Designing an antibody Fv against a YlxR domain-containing protein

The target is a YlxR domain-containing protein from Bacillota: MKEKPLRLDCVNNIRKEKDSLLRIVLTPSGTVEVDPTGKMNGRGAYLTPDTQTLEKAIKTKRLEKTLGVVIDEKVYQKIRRYLVD

The starting Fv, with its heavy (H:) and light (L:) chains each numbered sequentially: VH: QVQLQQSGAELVKPGASVKLSCKASGYTFTNHFMQWVKQRPGQGLEWIGEIYPGNSDTNYNQKFKGKATLTVDTSSSTAYMQLSSLTSEDSAVYYCANLKRPAAYWGQGTTLTVSS VL: DVVMTQTPLSLPVSLGDQASISCRSSQSFVPKLSAPLFHWYLQKPGQSPKLLIYKASNRASGVPDRFSGSGSGTDFTLKISRVEAEDLGVYFCSQRSVDALTFGGGTKLEIK

A model of the two together, with the target as the first chain:
């Protein structure tokens, strides 16, 4: 009856349960933040938090294209801390 | 095989600084965070911070900001932790660790004794 | 500041008993990310910690099947179905949180 919410992994172009994805948010103040709880205000982009996906995100700039902003390397470094593999 | 070889025990006076080392082998040093952990006698494990050797990016437990400084030398695959302004509260065993799953690797620990 | 609370702090057992150790995080990640970031370590006397269970439920190499882990969200459990002498030591949980890698306070498993 109740379906779990799905979100697009913008790097791999697959829909997965929101709870399996890491959210990266463009805040109203214009900063890009890692949002592991999913509760921060702003426009979100989601990716699977594994090494292959992060490397692909850096190479292809999919997070930047999705959020419409240049992403500081420090944000990618924060994502690296949450990789599950 | 992966190995983290830590420097030997240190006996130092209060107010001094010390630099502990951790030499890594058996994996690509620049591609994995190095963690540093404190354990006082009879107590639990306390995370100090981490460094990514590929770009020297660091992240510290707030409690250890100003106390610990993490650096690396990628040419020797060696991580360092400098502890400053030593007090008796800094007496502990210090571990370096690569906590990659499904295997985690811990150094053998370095005992630091701060004594007058 | 995330706190990992382990219970009990000391767990005296007889050989052959079942043992159960609990770990609770003061803060939860997205539920399916909490378990992949959660691990158990065993530290035997005079040794470095060694990985016992990773991603909440997976036994590390060489770990006997009498060890099992479970849990998600904020609550995790380690069980030993039949305690043996080689199992004695201090058990630590750990989890990656928003700002830090955090360890539990430890549970000393000891013979009565």
């Amino acid at each position: 009856m109740k379906e779990k919410p799905l979100r697009l992994d913008c790097v791999n172009n697959i829909r997965k349960e929101k709870d399996s994805l890491l959210r990266i948010v463009l805040t109203p103040s214009g900063t890009v933040e890692v949002d592991p709880t999913g509760k921060m205000n702003g426009r979100g982009a989601y990716l699977t938090p594994d090494t292959q996906t992060l490397e692909k995100a850096i190479k292809t700039k999919r997070l930047e294209k999705t959020l419409g902003v240049v992403i500081d390397e420090k944000v990618y470094q924060k994502i690296r801390r949450y990789l599950v593999d | 095989q992966v190995q983290l070889q830590q420097s030997g025990a240190e006996l130092v006076k209060p107010g001094a600084s010390v630099k502990l080392s951790c030499k890594a082998s058996g994996y690509t040093f620049t591609n994995h965070f190095m963690q540093w952990v404190k354990q006082r006698p009879g107590q639990g494990l306390e995370w100090i911070g981490e460094i990514y050797p590929g770009n020297s990016d660091t992240n510290y437990n707030q409690k250890f900001k100003g106390k610990a400084t993490l650096t690396v030398d990628t040419s020797s695959s060696t991580a360092y932790m400098q502890l400053s302004s030593l007090t008796s509260e800094d007496s502990a065993v210090y571990y370096c660790a690569n906590l990659k799953r499904p295997a985690a690797y811990w150094g053998q620990g370095t005992t630091l004794t701060v004594s007058s | 500041d995330v706190v990992m609370t382990q219970t009990p702090l000391s767990l005296p057992v007889s050989l052959g008993d079942q043992a159960s150790i609990s770990c609770r995080s003061s803060q939860s990640f997205v539920p399916k990310l909490s378990a992949p970031l959660f691990h158990w370590y065993l530290q035997k006397p005079g040794q470095s910690p060694k990985l016992l269970i990773y991603k909440a439920s997976n036994r590390a190499s060489g770990v006997p099947d009498r060890f099992s882990g479970s849990g998600s969200g904020t609550d995790f459990t380690l069980k030993i179905s039949r305690v043996e002498a080689e199992d004695l030591g201090v058990y630590f949980c750990s989890q990656r949180s928003v700002d830090a890698l955090t360890f539990g306070g430890g549970t000393k498993l000891e013979i009565k």

All structures and binding effects here are model predictions, and experiments might show something different.

Step 1. In silico, H:Asn31→Ser should leave affinity about the same. Neither side chain makes steady contact with the target from this CDR-H1 position, so the swap probably has little to disturb. The starting Fv remains the working design.

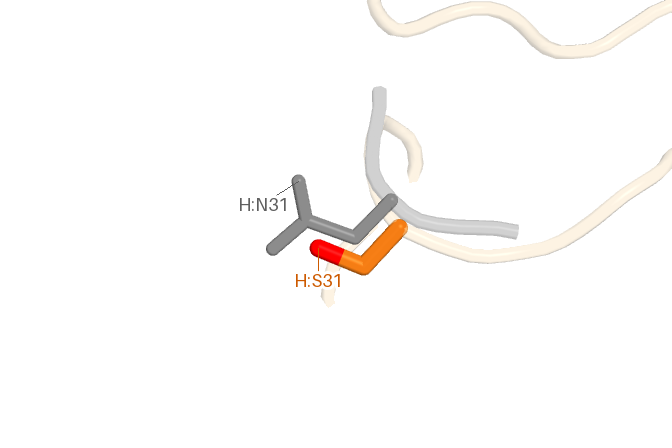
H:Asn31→Ser, with no target residue close enough to draw; close-ups show old side chains gray, new ones orange and target residues blue. Here and below, any dashes link polar atoms that lie close in one sampled model; the text counts only contacts that most of the models share.

Step 2. If H:Asp57→Tyr were made, predicted binding would be compromised. In CDR-H2, the aspartate packs against target Gln77 and forms a salt bridge with target Arg81. Tyrosine keeps the Gln77 contact and reaches Lys74, but offers Arg81 only a hydrogen bond. The lost charge pairing probably matters, and H:Phe33 and H:Asn55 lose contacts too. Aspartate stays.

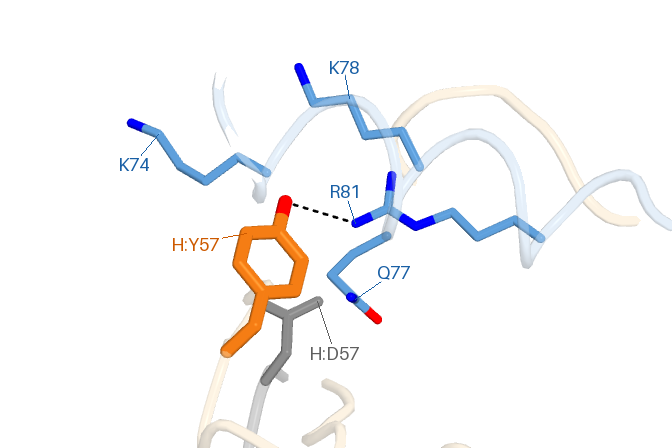
H:Asp57→Tyr with target Lys74, Gln77, Lys78 and Arg81.

Step 3. Predicted binding strength for H:Phe33→Asp + L:Ser97→Thr is higher than for the working design. In CDR-H1, a ring resting on target Arg80 and Arg81 gives way to a carboxylate that pairs with Arg81, a plausible fit for this basic patch. In CDR-L3, threonine keeps serine's backbone hydrogen bond to target Tyr82, and L:Asp99 adds another. This step cannot divide the credit, and both changes are carried forward.

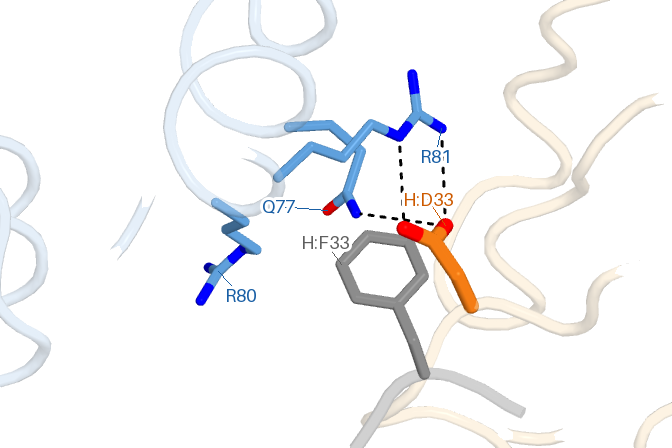
H:Phe33→Asp with target Gln77, Arg80 and Arg81.

Step 4. The predicted consequence of L:Leu37→Pro is greatly weakened binding. This CDR-L1 leucine lies against target Tyr82. Proline shortens that hydrophobic reach and constrains the backbone, though the variant cannot be docked reliably enough to confirm either cause. Leucine is retained.

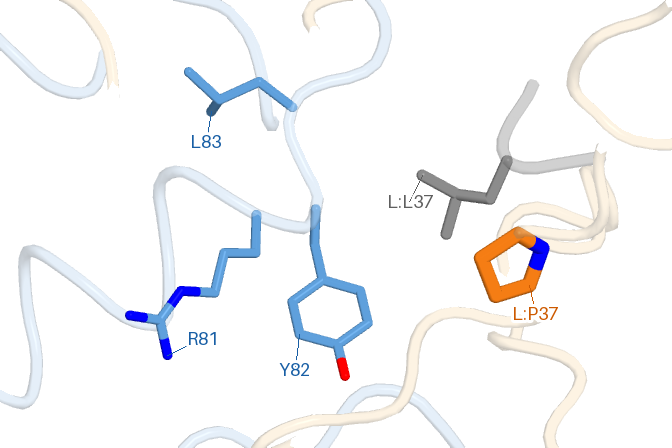
L:Leu37→Pro with target Arg81, Tyr82 and Leu83.

Step 5. In silico, L:Lys32→His should lower affinity. The CDR-L1 lysine forms a salt bridge with target Glu17 and touches Asp19 and Ser20. Histidine, shorter and mostly neutral, hydrogen-bonds to the backbone of target Asp19 and Leu21 but loses Glu17. The new bonds apparently do not make up for the charge pair, and lysine stays.

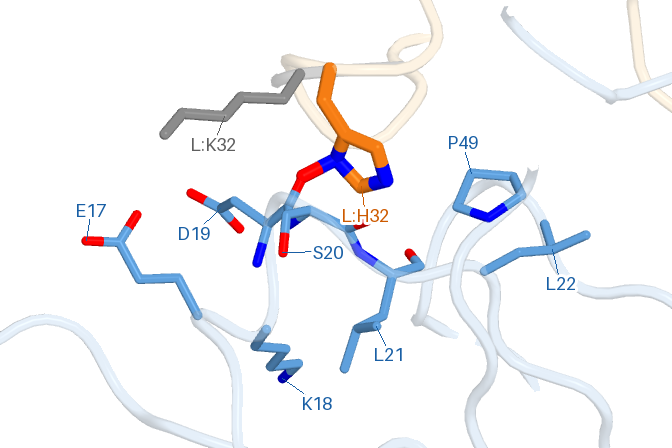
L:Lys32→His with target Glu17 through Leu22 and Pro49.

Step 6. With H:Tyr52→Leu, modelled binding would probably be severely compromised. The CDR-H2 tyrosine packs against Gln77 on a target helix. Its broad ring may supply a surface that leucine cannot match, but no dependable binding geometry emerges for the variant. The change is dropped.

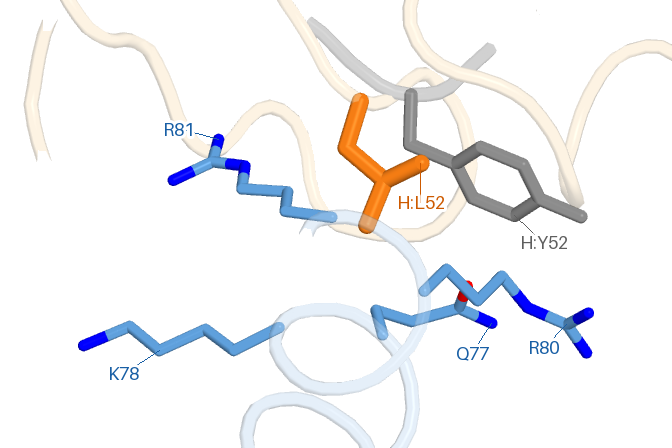
H:Tyr52→Leu with target Gln77, Lys78, Arg80 and Arg81.

Step 7. For L:Pro31→Ile + L:Leu37→Gln, computed binding strength seems far lower than for the working design. These CDR-L1 residues originally touch target Asp19 and Tyr82, respectively. Losing proline may loosen the loop, while glutamine makes a greasy contact polar. The variant's placement is uncertain and neither change can be singled out, so both are discarded.

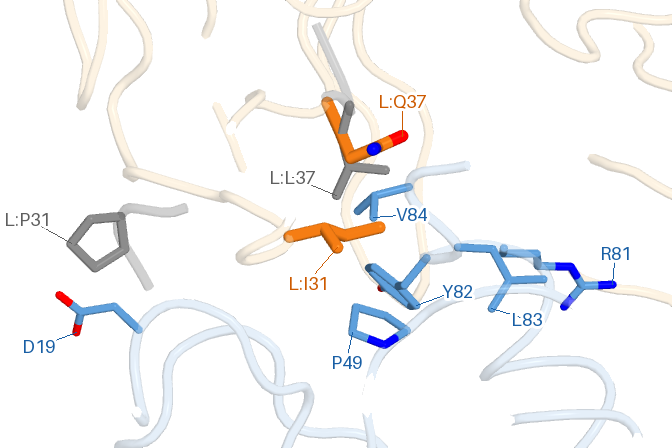
L:Pro31→Ile + L:Leu37→Gln overlaid on the working design's pose, with target Asp19, Pro49 and Arg81 through Val84.

Step 8. L:Lys55→Leu has the predicted consequence of much weaker binding. From CDR-L2, lysine donates a hydrogen bond to the backbone of target Val84, near the C-terminus. Leucine's side chain has no donor and only grazes that residue. Although CDR-H3's H:Arg101 gains a bond to the backbone of target Leu83, the lost polar anchor seems to count for more. Lysine is kept.

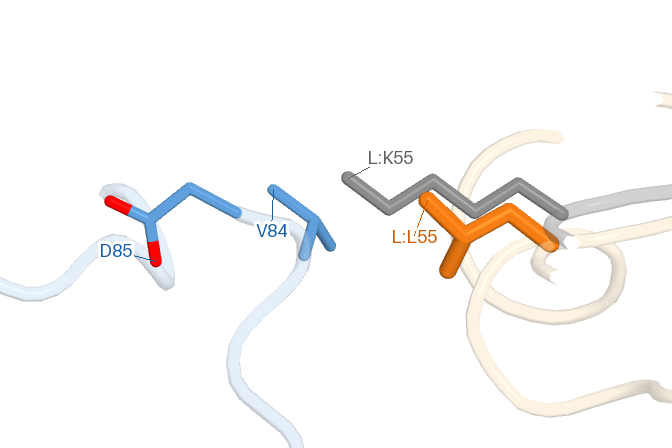
L:Lys55→Leu with target Val84 and Asp85.

Step 9. In silico, L:Thr97→Asp should lower affinity sharply. The backbone hydrogen bond to target Tyr82 survives, but L:Asp99 loses its own bond to Tyr82 and H:Asp57 loses its salt bridge with target Arg81. Threonine's side chain may help shape CDR-L3 in a way that aspartate cannot. It stays in place.

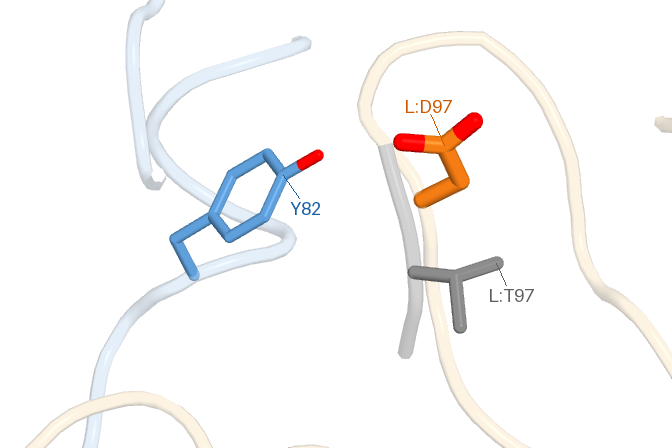
L:Thr97→Asp with target Tyr82.

Step 10. If L:Pro31→Tyr + L:Arg96→Trp were introduced, predicted binding would suffer badly. The proline sits against target Asp19, while the CDR-L3 arginine packs on target Arg81 and Tyr82 despite the like charge of Arg81. Two large rings may crowd these sites, but without a credible model of the complex the cause remains open. Neither is adopted.

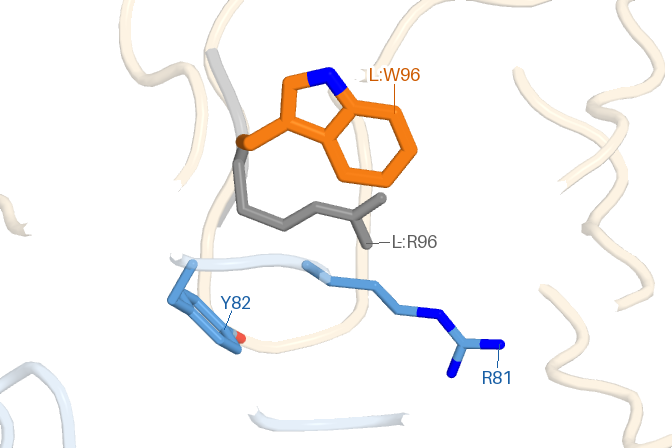
L:Arg96→Trp overlaid on the working design's pose, with target Arg81 and Tyr82.

Step 11. Modelled binding strength for the L:Phe29→Leu variant is far higher than for the working design. In CDR-L1, phenylalanine touches target Pro36 and Tyr82, whereas leucine keeps only Pro36. Nearby, L:Leu33 gains packing on target Pro36 and Pro49. A smaller hydrophobic residue may let the loop settle, although those same gains appear in step 5, so contacts alone do not explain the result. Leucine joins the working design.

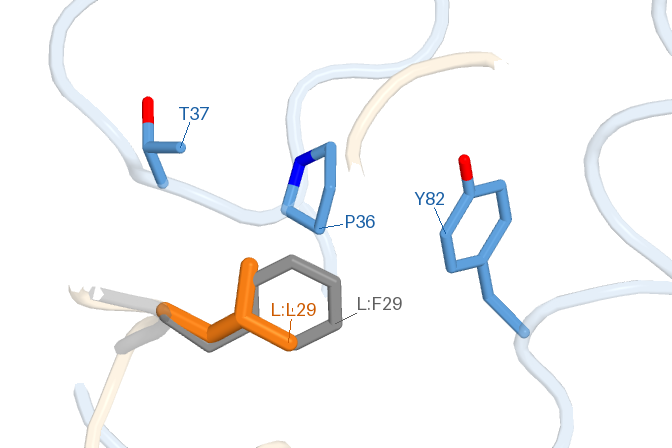
L:Phe29→Leu with target Pro36, Thr37 and Tyr82.

Step 12. The expected consequence of L:Val30→Asn is essentially preserved binding. Asparagine gives up valine's packing on target Thr37 and adds hydrogen bonds to the backbone of target Lys18, Asp19 and Leu21. Both touch Asp19 and share a backbone-to-backbone bond with target Pro36, which may matter more than the side chain. Valine remains.

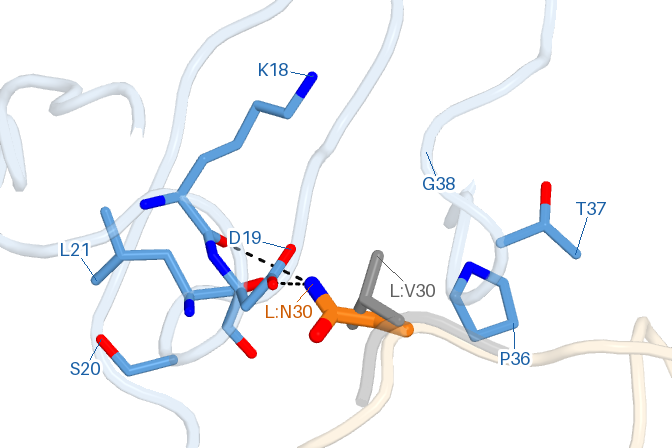
L:Val30→Asn with target Lys18 through Leu21 and Pro36 through Gly38.

Step 13. In silico, L:Val30→Asn + L:Thr97→Ser should reduce affinity greatly. Asparagine still bonds to the backbone of target Leu21 and Pro36, and serine keeps the backbone bond to target Tyr82. Since asparagine alone is neutral, suspicion falls on serine, at least in this combination. Threonine's branched side chain may steady the loop, though the contacts reveal no clear cause. The pair is set aside.

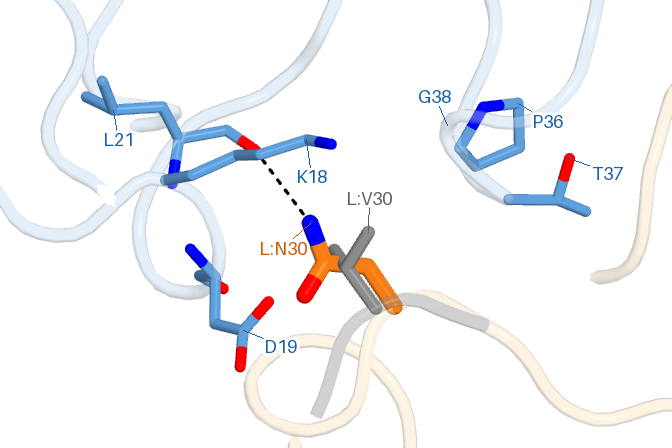
L:Val30→Asn with target Lys18, Asp19, Leu21 and Pro36 through Gly38.

Step 14. If L:Pro36→Lys were made, predicted binding would be improved. Both residues pack against target Val84 from CDR-L1, and lysine forms no salt bridge. The gains lie elsewhere: H:Asp33 packs on target Arg81, H:Tyr52 on Arg80, and H:Asn55 hydrogen-bonds to Gln77, while a few other contacts lapse. Releasing proline's constraint may let the Fv sit differently. The change is carried forward.

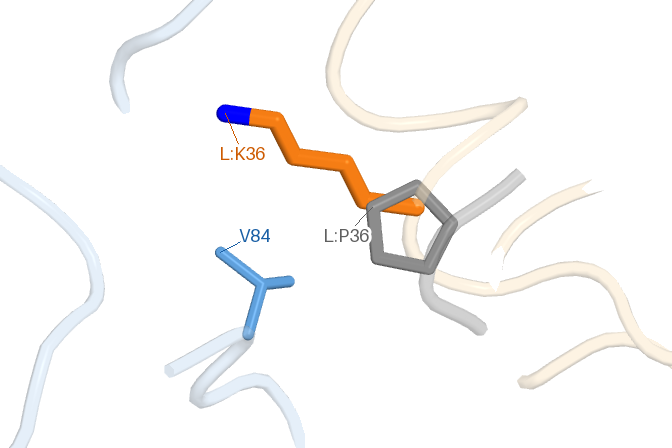
L:Pro36→Lys with target Val84.

Step 15. Predicted binding strength for H:Tyr52→Lys + L:Arg96→Ile falls far below that of the working design. Tyrosine lies against target Gln77 and Arg80, while arginine packs on target Arg81 and Tyr82 and hydrogen-bonds to Arg81's backbone. Lysine brings positive charge to a basic patch, and isoleucine cannot donate that bond. Either could hurt, but the variant finds no trustworthy pose. Both are rejected.

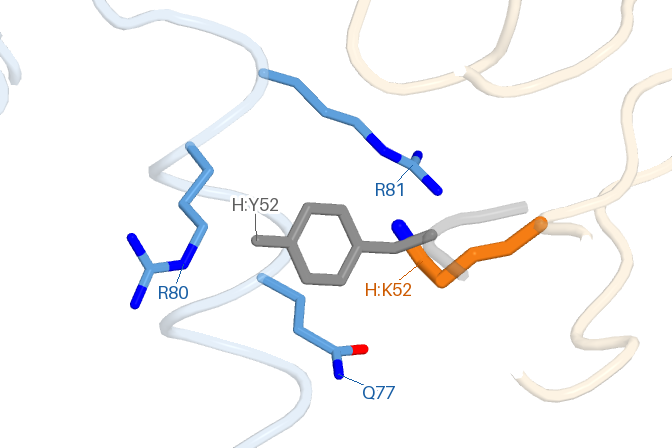
H:Tyr52→Lys with target Gln77, Arg80 and Arg81.

Step 16. The computed consequence of L:Ser28→Val + L:Val30→Gln is roughly unchanged binding. Either residue at L:28 merely brushes target Thr37 and Lys39. Glutamine keeps the backbone bond to target Pro36, bonds to Lys18's backbone and spreads onto Thr37 and Gly38. As in step 12, added polar contact brings no evident benefit, and the working design stands.

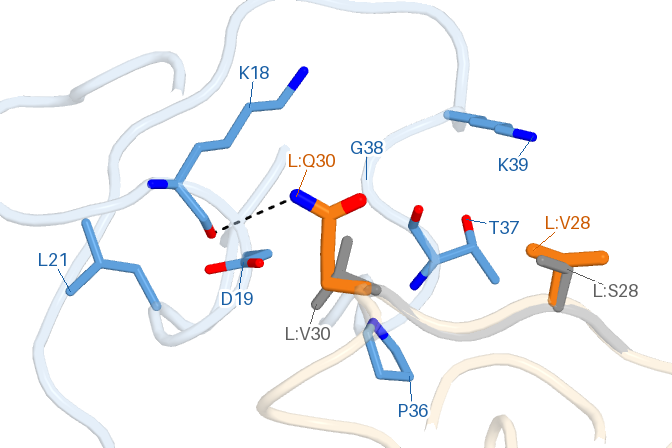
L:Ser28→Val + L:Val30→Gln with target Lys18, Asp19, Leu21 and Pro36 through Lys39.

The best design carries H:Phe33→Asp + L:Phe29→Leu + L:Pro36→Lys + L:Ser97→Thr. It is predicted to bind far better than the starting Fv, with a confidently modelled interface.

Its sequence is: VH: QVQLQQSGAELVKPGASVKLSCKASGYTFTNHDMQWVKQRPGQGLEWIGEIYPGNSDTNYNQKFKGKATLTVDTSSSTAYMQLSSLTSEDSAVYYCANLKRPAAYWGQGTTLTVSS VL: DVVMTQTPLSLPVSLGDQASISCRSSQSLVPKLSAKLFHWYLQKPGQSPKLLIYKASNRASGVPDRFSGSGSGTDFTLKISRVEAEDLGVYFCSQRTVDALTFGGGTKLEIK

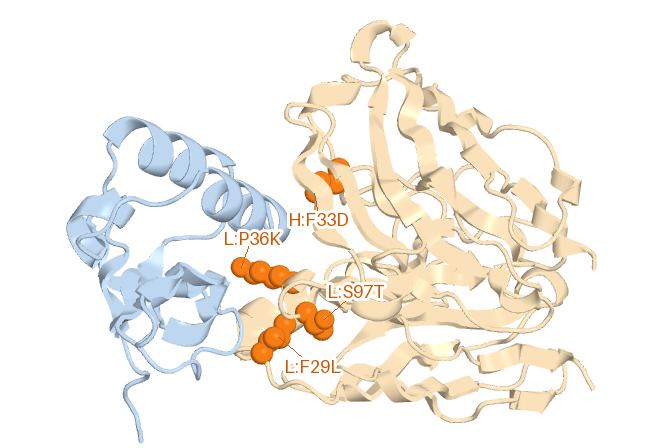
The final complex, with the target pale blue, the binder pale orange and side chains that differ from the start as orange spheres.

Against this target, the predictions favor acidic side chains around Arg81, supplied by H:Asp33, H:Glu50 and H:Asp57, with the ring of H:Tyr52 against target Gln77 and Arg80. Toward the target's C-terminus, they favor hydrophobic L:Leu37 on Tyr82 and Val84, a hydrogen-bond donor at L:Lys55, lysine over proline at L:36, and threonine at L:97. L:Arg96 seems worth keeping, though it is only ever replaced alongside another change, as is L:Pro31.

Elsewhere in CDR-L1, the predictions prefer leucine to phenylalanine at L:29, beside target Pro36, and a positive L:Lys32 facing target Glu17. L:30 can accept a polar side chain while keeping its backbone bond. They argue against trading the H:Asp57 or L:Lys32 salt bridges for neutral contacts, removing the H:Tyr52 ring, putting proline at L:37 or leucine at L:55, and placing aspartate or, probably, serine at L:97.